Engineer: The target is a YARHG domain-containing protein from Rhodobacterales, possibly just one domain of it. Its site is mostly helical, with a short stretch of loop, and the binder is an antibody Fv.

Target sequence: MMKHILLSMTLLAPTVAAANFVPNLDDTPRICGDRPAKPDWMIDFNVKDAHKVNLVEEMYRAQSLGAVVETGDCSCSTRFPSWAAASDYYFANYAGLGRHEILARTSDYRRTANVHRRAAEPICKAEGNW

Starting design: VH: QVQLQESGPGLVKPSETLSLTCTVSGFTDRFYFDHWVRQAPGKGLEWLGVIVYGGITDYNTPFTSRLTISVDTSKNQFSLKLSSVTAADTAVYYCARSDDEYFDHWGQGTLVTVSS VL: EIVLTQSPDFQSVTPKEKVTITCRASQSISSDLHWYQQKPDQSPKLLIKHASQSVSGIPSRFSGSGSGTDFTLTINSLEAEDAATYYCQQFYDYPWTFGQGTKLEIK

Predicted complex (target, then binder):
């Protein structure tokens, strides 16, 4: 019977997060194939606006992974919510900022997202959505 | 720590295409801006162009008709192709990475000579 | 395109002296300017960011000032290892551009 589930949890030991990996953005979804689409402004943009797109991506990561941690649920709808909340918040609060200020916000959101990522990883792996 | 390394032929014949690849290794931010910069012998630095996430590019004005920058995310590489080269394109070519503010990592540079 | 013009193009300097290099932009770039040092056969190295902000690992004798169109790099008490070419670079708008460079030599 399932007395060996704790031994299976050693398979969750992180052998992947070596500091020497070069992380890439993965455009091809490996999981949750029915993800909400990004707004058009985040797909087709001038390079001059790329830092704005980057900010909203980090906001989205922080919010979605934070929701996984808060709820303990890593369903596809929790992990990959609509982009509307992050996009709308950006236009309401950050769209008027200069580039340096946007870059500083991005760094803060990335730090928050990475804290949440570490906590969300085991939850999402257990549900097959990692 | 992020490391960048240029690779490609050091000699290219006039009218042909100069082709270089930059391989990125080490840990980096998720979103990054990858650049090519060159320096002709005895001359200053010249920014050529940038490629960002999603393959969006921008090129310095003199190069818009001849320059292509592309990325292969599966290999952690980005590339430069400069068509119809002349002796004026002889230079050390650097790949560099930025956070859209300053170059925080540079390759070692590779000399490309355009000669018959 | 934003043109950066450095002055002087070349300077021969005695050790321990103060060195001043200027960079003038063809339009206002706020404080969106960096200074780089390049020694022969090496990649450029960041010295000063955002016109005046220090960079970790860079000697305190290097400082920057200015905003708008006029910027200055100052080397207080020049050392022999400071012989190099110095570039200003703007990141205010694409295309990014460099000044033509200022070569410093030690007498």
């Amino acid at each position: 019977m399932m007395k060996h589930i704790l031994l299976s949890m050693t398979l969750l030991a992180p052998t992947v997060a070596a500091a020497n990996f070069v992380p890439n953005l993965d455009d091809t979804p490996r999981i949750c194939g029915d993800r909400p689409a990004k707004p058009d402004w985040m797909i087709d943009f001038n390079v001059k606006d790329a830092h704005k797109v980057n900010l909203v991506e980090e906001m989205y990561r922080a919010q979605s992974l934070g929701a996984v941690v808060e709820t303990g649920d890593c369903s596809c709808s929790t992990r990959f919510p609509s982009w509307a909340a992050a996009s709308d918040y950006y236009f309401a609060n950050y769209a008027g900022l200069g580039r340096h200020e946007i870059l500083a916000r991005t760094s803060d959101y990335r730090r928050t997202a990475n804290v949440h990522r570490r906590a969300a990883e085991p939850i999402c792996k257990a549900e097959g959505n990692w | 720590q992020v490391q960048l390394q240029e690779s490609g032929p050091g000699l290219v014949k006039p009218s042909e295409t100069l082709s270089l690849t930059c391989t990125v290794s080490g840990f980096t931010d998720r979103f990054y801006f990858d650049h090519w910069v060159r320096q002709a012998p005895g001359k200053g630095l010249e920014w050529l162009g940038v490629i960002v996430y999603g393959g969006i590019t921008d090129y310095n004005t003199p190069f818009t008709s001849r320059l292509t920058i592309s990325v292969d995310t599966s290999k952690n590489q980005f590339s430069l192709k400069l068509s119809s080269v002349t002796a004026a394109d002889t230079a050390v070519y650097y790949c560099a990475r930025s956070d859209d503010e300053y170059f925080d990592h540079w390759g070692q540079g590779t000399l490309v000579t355009v000669s018959s | 395109e934003i043109v950066l013009t450095q002055s002087p193009d070349f300077q021969s300097v005695t050790p321990k002296e103060k060195v001043t290099i200027t960079c003038r932009a063809s339009q206002s770039i706020s404080s969106d300017l960096h200074w780089y040092q390049q020694k022969p056969d090496q990649s450029p190295k960041l010295l000063i960011k955002h016109a005046s902000q220090s960079v970790s690992g860079i000697p305190s004798r290097f400082s920057g000032s200015g905003s708008g169109t006029d910027f200055t790099l100052t080397i207080n008490s020049l050392e022999a290892e400071d012989a190099a070419t110095y570039y200003c670079q703007q990141f205010y708008d694409y295309p990014w551009t460099f000044g033509q460079g200022t070569k410093l030599e030690i007498k």

Analyst: Every structure and binding effect discussed here is computed, not measured. Residues are numbered sequentially along each chain, not by an antibody scheme, and those marked heavy or light belong to the binder.

Engineer: What happens with heavy Asp29Glu in CDR-H1 and heavy Val52Arg in CDR-H2?

Analyst: The variant ranks worse, so the start remains the running best. Heavy Asp29 has no consistent partner, while heavy Val52 rests against target Val47. A long, charged arginine may suit that nonpolar contact poorly, but the variant has no reliable pose, and the two changes cannot be separated.

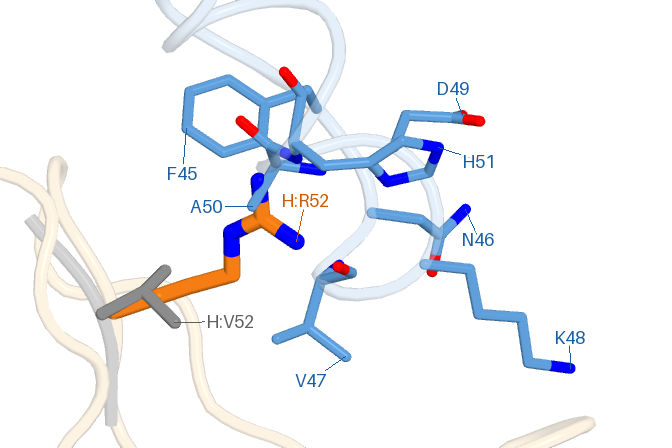
Heavy Val52Arg overlaid on the earlier pose near target Val47, with the old side chain gray, the new one orange and target residues blue. The close-ups each come from a single predicted structure, whose polar contacts are dashed; the description keeps to bonds found in a majority of the models.

Engineer: And light Asp32Ile, in CDR-L1?

Analyst: That is expected to be a stronger binder and becomes the running best. The aspartate has no lasting contact, whereas isoleucine lies against target His100, probably offering the ring a better nonpolar surface. The binder also shifts, adding a salt bridge from heavy Asp29 to target Arg117, a hydrogen bond from heavy Tyr53 to target Glu57, and contact between light Trp96 and target Arg99.

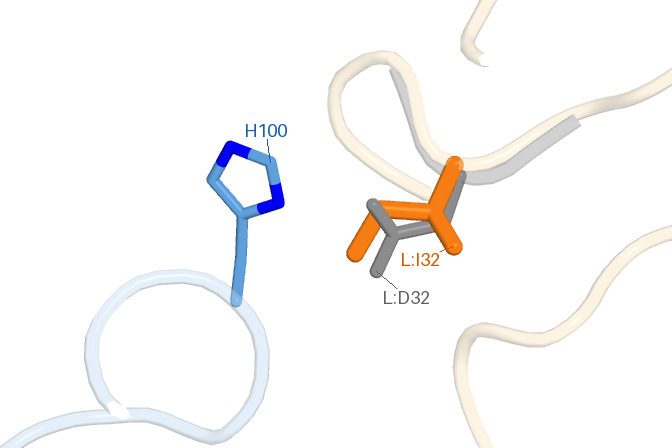
Light Asp32Ile beside target His100, with the old binder overlaid on the new pose.

Engineer: What does heavy Phe31Tyr do in CDR-H1?

Analyst: It ranks far worse and is dropped. The phenylalanine sits against target Ala50 and Asn54, and with tyrosine no dependable pose emerges. The only addition is a hydroxyl, which may lack room or a hydrogen-bonding partner.

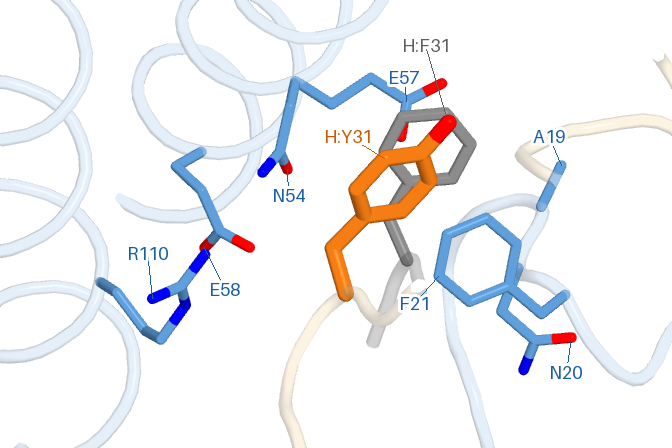
Heavy Phe31Tyr with target Asn54, Glu57 and Glu58.

Engineer: How about heavy Phe33Tyr in CDR-H1 with heavy Asp100Leu in CDR-H3?

Analyst: A far weaker binder is expected, so neither is kept. Heavy Phe33 touches target Ala50, and heavy Asp100 holds target Arg99 through a salt bridge and a backbone hydrogen bond. The variant cannot be placed with confidence. Leucine cannot pair with a charge, and tyrosine adds polarity near a nonpolar contact, so either could be responsible.

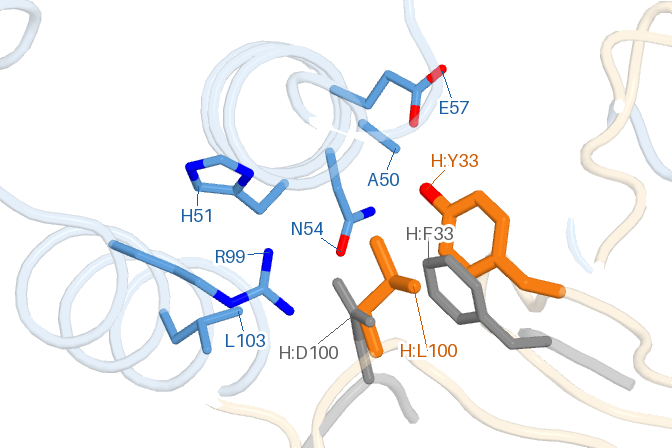
Heavy Asp100Leu and Phe33Tyr with target Ala50, His51 and Arg99.

Engineer: What of heavy Tyr53Gly in CDR-H2 with light Phe91Asp in CDR-L3?

Analyst: This pair ranks better, and both carry forward. Glycine gives up the tyrosine's hydrogen bonds to target Lys38, Glu57 and the Met42 backbone, along with its packing against Lys38 and Phe45. Light position 91 goes from a backbone hydrogen bond with target Arg99 to a glancing contact. Those losses do not explain the result. The altered pose might, since heavy Phe31, Phe33 and Val52 gain contact with target Glu57, Asn54 and Phe45 respectively.

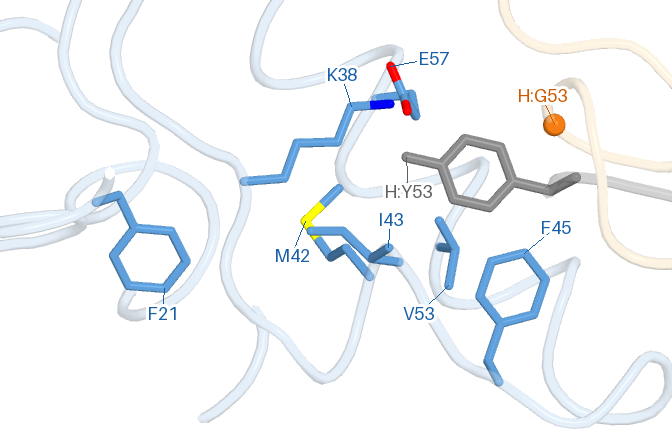
Heavy Tyr53Gly with target Lys38, Met42, Phe45 and Glu57.

Engineer: Suppose heavy Asp100Glu comes with light Ile32Asp?

Analyst: The design ranks worse, and the running best stands. At heavy 100, glutamate reaches target Asn54 and Leu103 but loses the aspartate's bonds to Arg99. Light Ile32 only grazes target Arg99, while aspartate there forms a salt bridge with it and a hydrogen bond to His100. These gains may be outweighed as the pose moves, breaking the heavy Asp29 salt bridge to target Arg61 and the heavy Asp99 hydrogen bond to target Asn54.

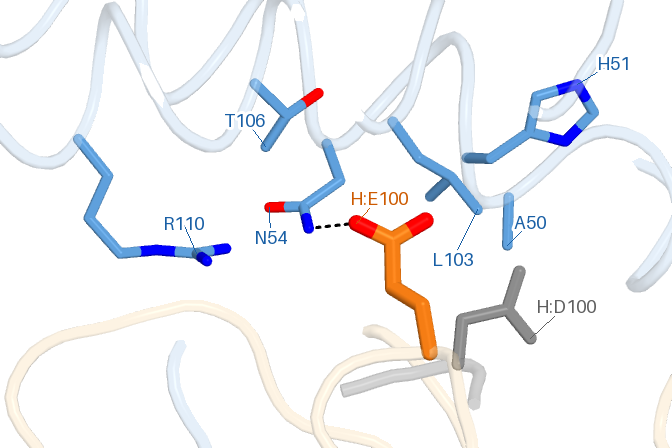
Heavy Asp100Glu near target His51, Asn54 and Leu103, with the old binder overlaid on the new pose.

Engineer: And heavy Phe31Tyr together with heavy Ile56Trp, a CDR-H2 change?

Analyst: That trial ranks far worse and is set aside. Heavy Phe31 now nestles among target Phe45, Val53, Asn54 and Glu57, and heavy Ile56 meets target Phe45 and Val47. Both replacements are larger, so crowding is plausible, though there is no trustworthy pose to show it.

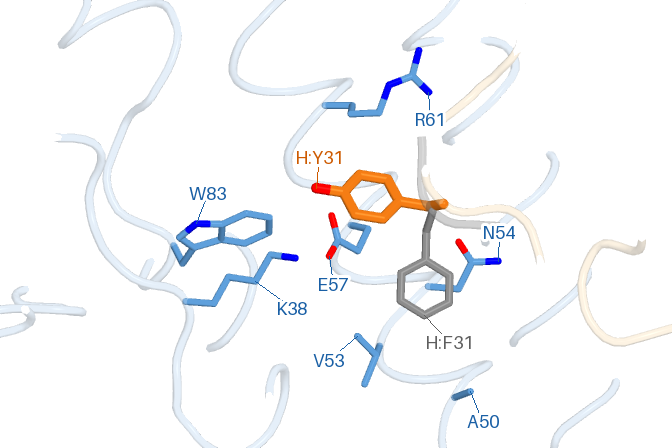
Heavy Phe31Tyr overlaid on the earlier pose near target Val53, Asn54 and Glu57.

Engineer: How do heavy Phe33Leu and light Asp91Thr fare?

Analyst: Together they are expected to make a stronger binder, the new running best. The smaller leucine keeps target Ala50 but releases Asn54. Threonine restores the backbone hydrogen bond to target Arg99, which the aspartate merely brushes. In the adjusted pose, heavy Phe31 gains target Ala50 and heavy Arg30 pairs with target Glu58, although it nears the like-charged Arg61 and heavy Asp29 loses its salt bridges. Neither change can take the credit alone.

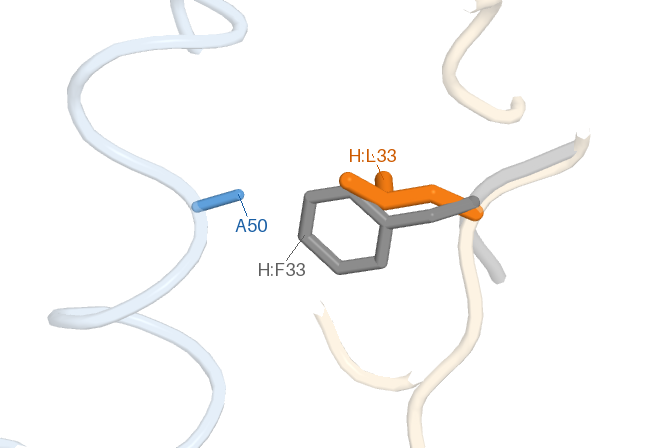
Heavy Phe33Leu beside target Ala50, with the old binder overlaid on the new pose.

Engineer: What does heavy Phe31Tyr do in this background?

Analyst: It again ranks far worse, so phenylalanine stays. That ring is surrounded by target Phe45, Ala50, Val53, Asn54 and Glu57, while the tyrosine variant finds no convincing placement. This suggests a snug pocket where burying a hydroxyl is costly.

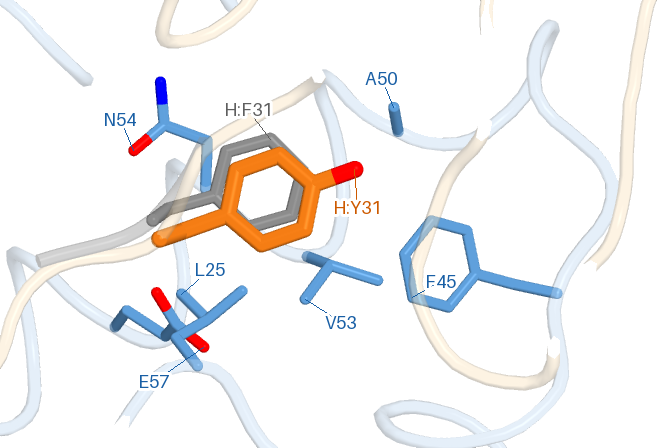
Heavy Phe31Tyr with target Phe45, Ala50, Val53, Asn54 and Glu57.

Engineer: What about heavy Gly26His in CDR-H1 with light Thr91Glu?

Analyst: The expectation is a weaker binder, and neither carries forward. Heavy position 26 has no stable contact either way. Glutamate keeps the backbone bond to target Arg99 and adds a salt bridge to it and a hydrogen bond to His100. However, the binder moves, parting heavy Arg30 from target Glu58 and heavy Leu33 from target Ala50, which may cost more than the new bonds return.

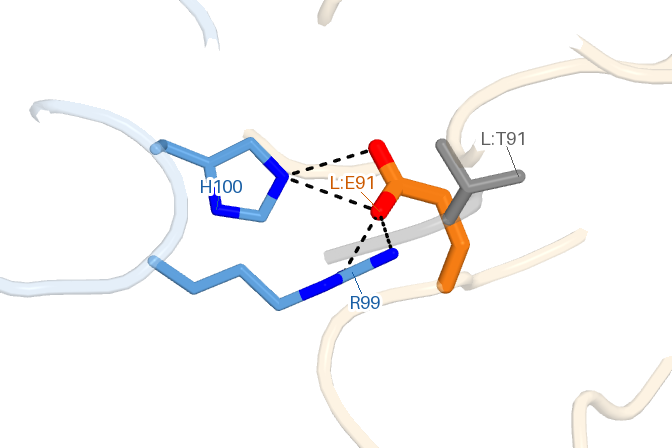
Light Thr91Glu with target Arg99 and His100.

Engineer: And heavy Phe31Trp?

Analyst: It ranks far worse, leaving the running best in place. Tryptophan retains target Ala50, Asn54 and Glu57 and reaches Asn24, but loses the nonpolar Phe45 and Val53. Heavy Leu33 also comes away from target Ala50. The double ring seems too bulky to sit where phenylalanine does.

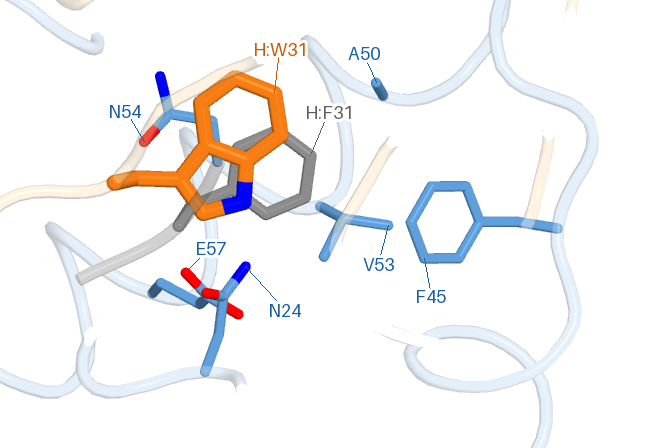
Heavy Phe31Trp with target Asn24, Phe45, Ala50 and Val53.

Engineer: What comes of light Ile32Leu plus light Tyr94Phe, the latter in CDR-L3?

Analyst: This is expected to be a far weaker binder and is not kept. Leucine touches target His100 and Leu103 as isoleucine does, and phenylalanine meets target Val47 as tyrosine does. The pose shifts, and heavy Ile56 even gains contacts. Side-chain branching or the missing hydroxyl could matter, but the contacts do not explain the drop.

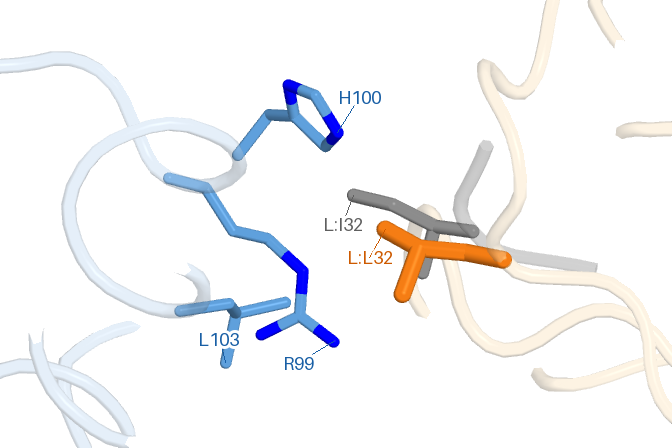
Light Ile32Leu with target Arg99, His100 and Leu103.

Engineer: How about heavy Gly55Ala in CDR-H2 with heavy Asp100Gly?

Analyst: They rank far worse, and both are dropped. Heavy position 55 has no regular partner before or after. Heavy Asp100 touches target Ala50, hydrogen-bonds to the His51 backbone and grips Arg99, whereas glycine only skims Arg99. Heavy Glu101 also loses its salt bridge to target Arg110. Losing this polar network is the likelier cause, though the trial does not isolate it.

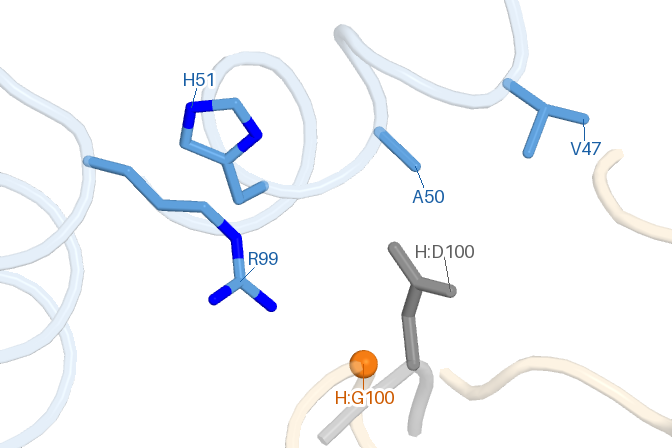
Heavy Asp100Gly with target Ala50, His51 and Arg99.

Engineer: And heavy Val50Trp with heavy Asp58Lys, both in CDR-H2?

Analyst: The variant ranks far worse, so the running best holds. Both original residues lean on target Val47, and the new pose is too uncertain to read. Tryptophan's bulk, the charge reversal or both may disrupt that fit.

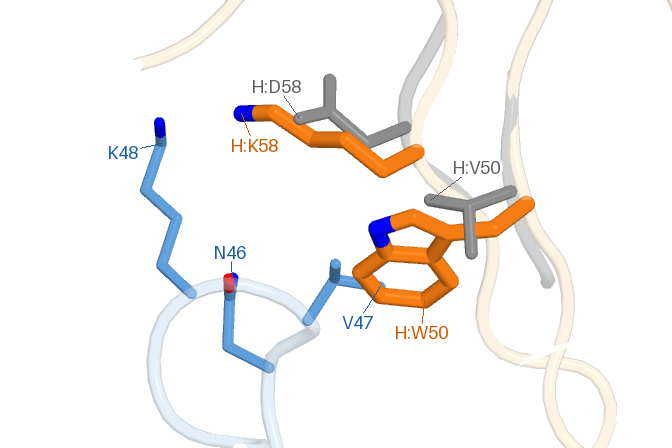
Heavy Val50Trp and Asp58Lys overlaid on the earlier pose near target Asn46, Val47 and Lys48.

Engineer: Which design is best overall?

Analyst: The one carrying heavy Phe33Leu and Tyr53Gly with light Asp32Ile and Phe91Thr. It ranks far better than the start, and its interface is predicted with moderate confidence.

Its sequence: VH: QVQLQESGPGLVKPSETLSLTCTVSGFTDRFYLDHWVRQAPGKGLEWLGVIVGGGITDYNTPFTSRLTISVDTSKNQFSLKLSSVTAADTAVYYCARSDDEYFDHWGQGTLVTVSS VL: EIVLTQSPDFQSVTPKEKVTITCRASQSISSILHWYQQKPDQSPKLLIKHASQSVSGIPSRFSGSGSGTDFTLTINSLEAEDAATYYCQQTYDYPWTFGQGTKLEIK

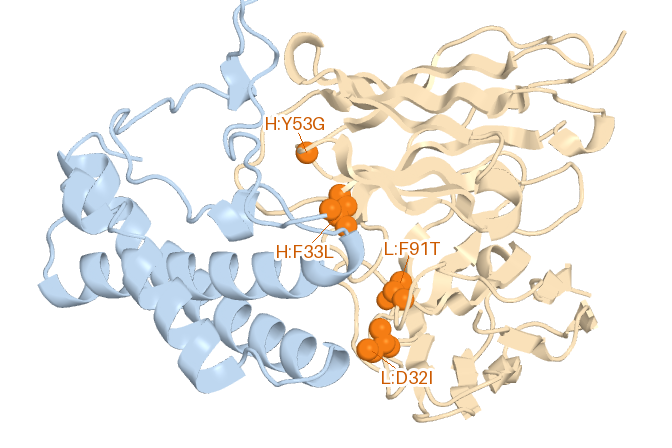
The whole final complex, with the target pale blue, the binder pale orange and side chains that differ from the start as orange spheres.

Engineer: So what does this target want from a binder?

Analyst: The predictions favor phenylalanine at heavy 31, against target Phe45, Ala50 and Val53, and an acidic CDR-H3, where heavy Asp100 pairs with target Arg99 and heavy Asp99 and Glu101 pair with target Arg110. They favor isoleucine at light 32, against target His100 and Leu103, the only improvement made by a single change. Leucine at heavy 33, glycine at heavy 53 and threonine at light 91 are supported only as parts of pairs. The backbones of light Thr91 and Tyr92 hydrogen-bond to target Arg99, while heavy Val50, Val52 and Asp58 and light Tyr94 surround target Val47.

The predictions most clearly disfavor a hydroxyl or a larger ring at heavy 31. Paired trials also argue against replacing heavy Asp100 or putting bulky or positive side chains around target Val47. Extra salt bridges and conservative swaps can both accompany a worse rank, so each change needs judging across the whole interface.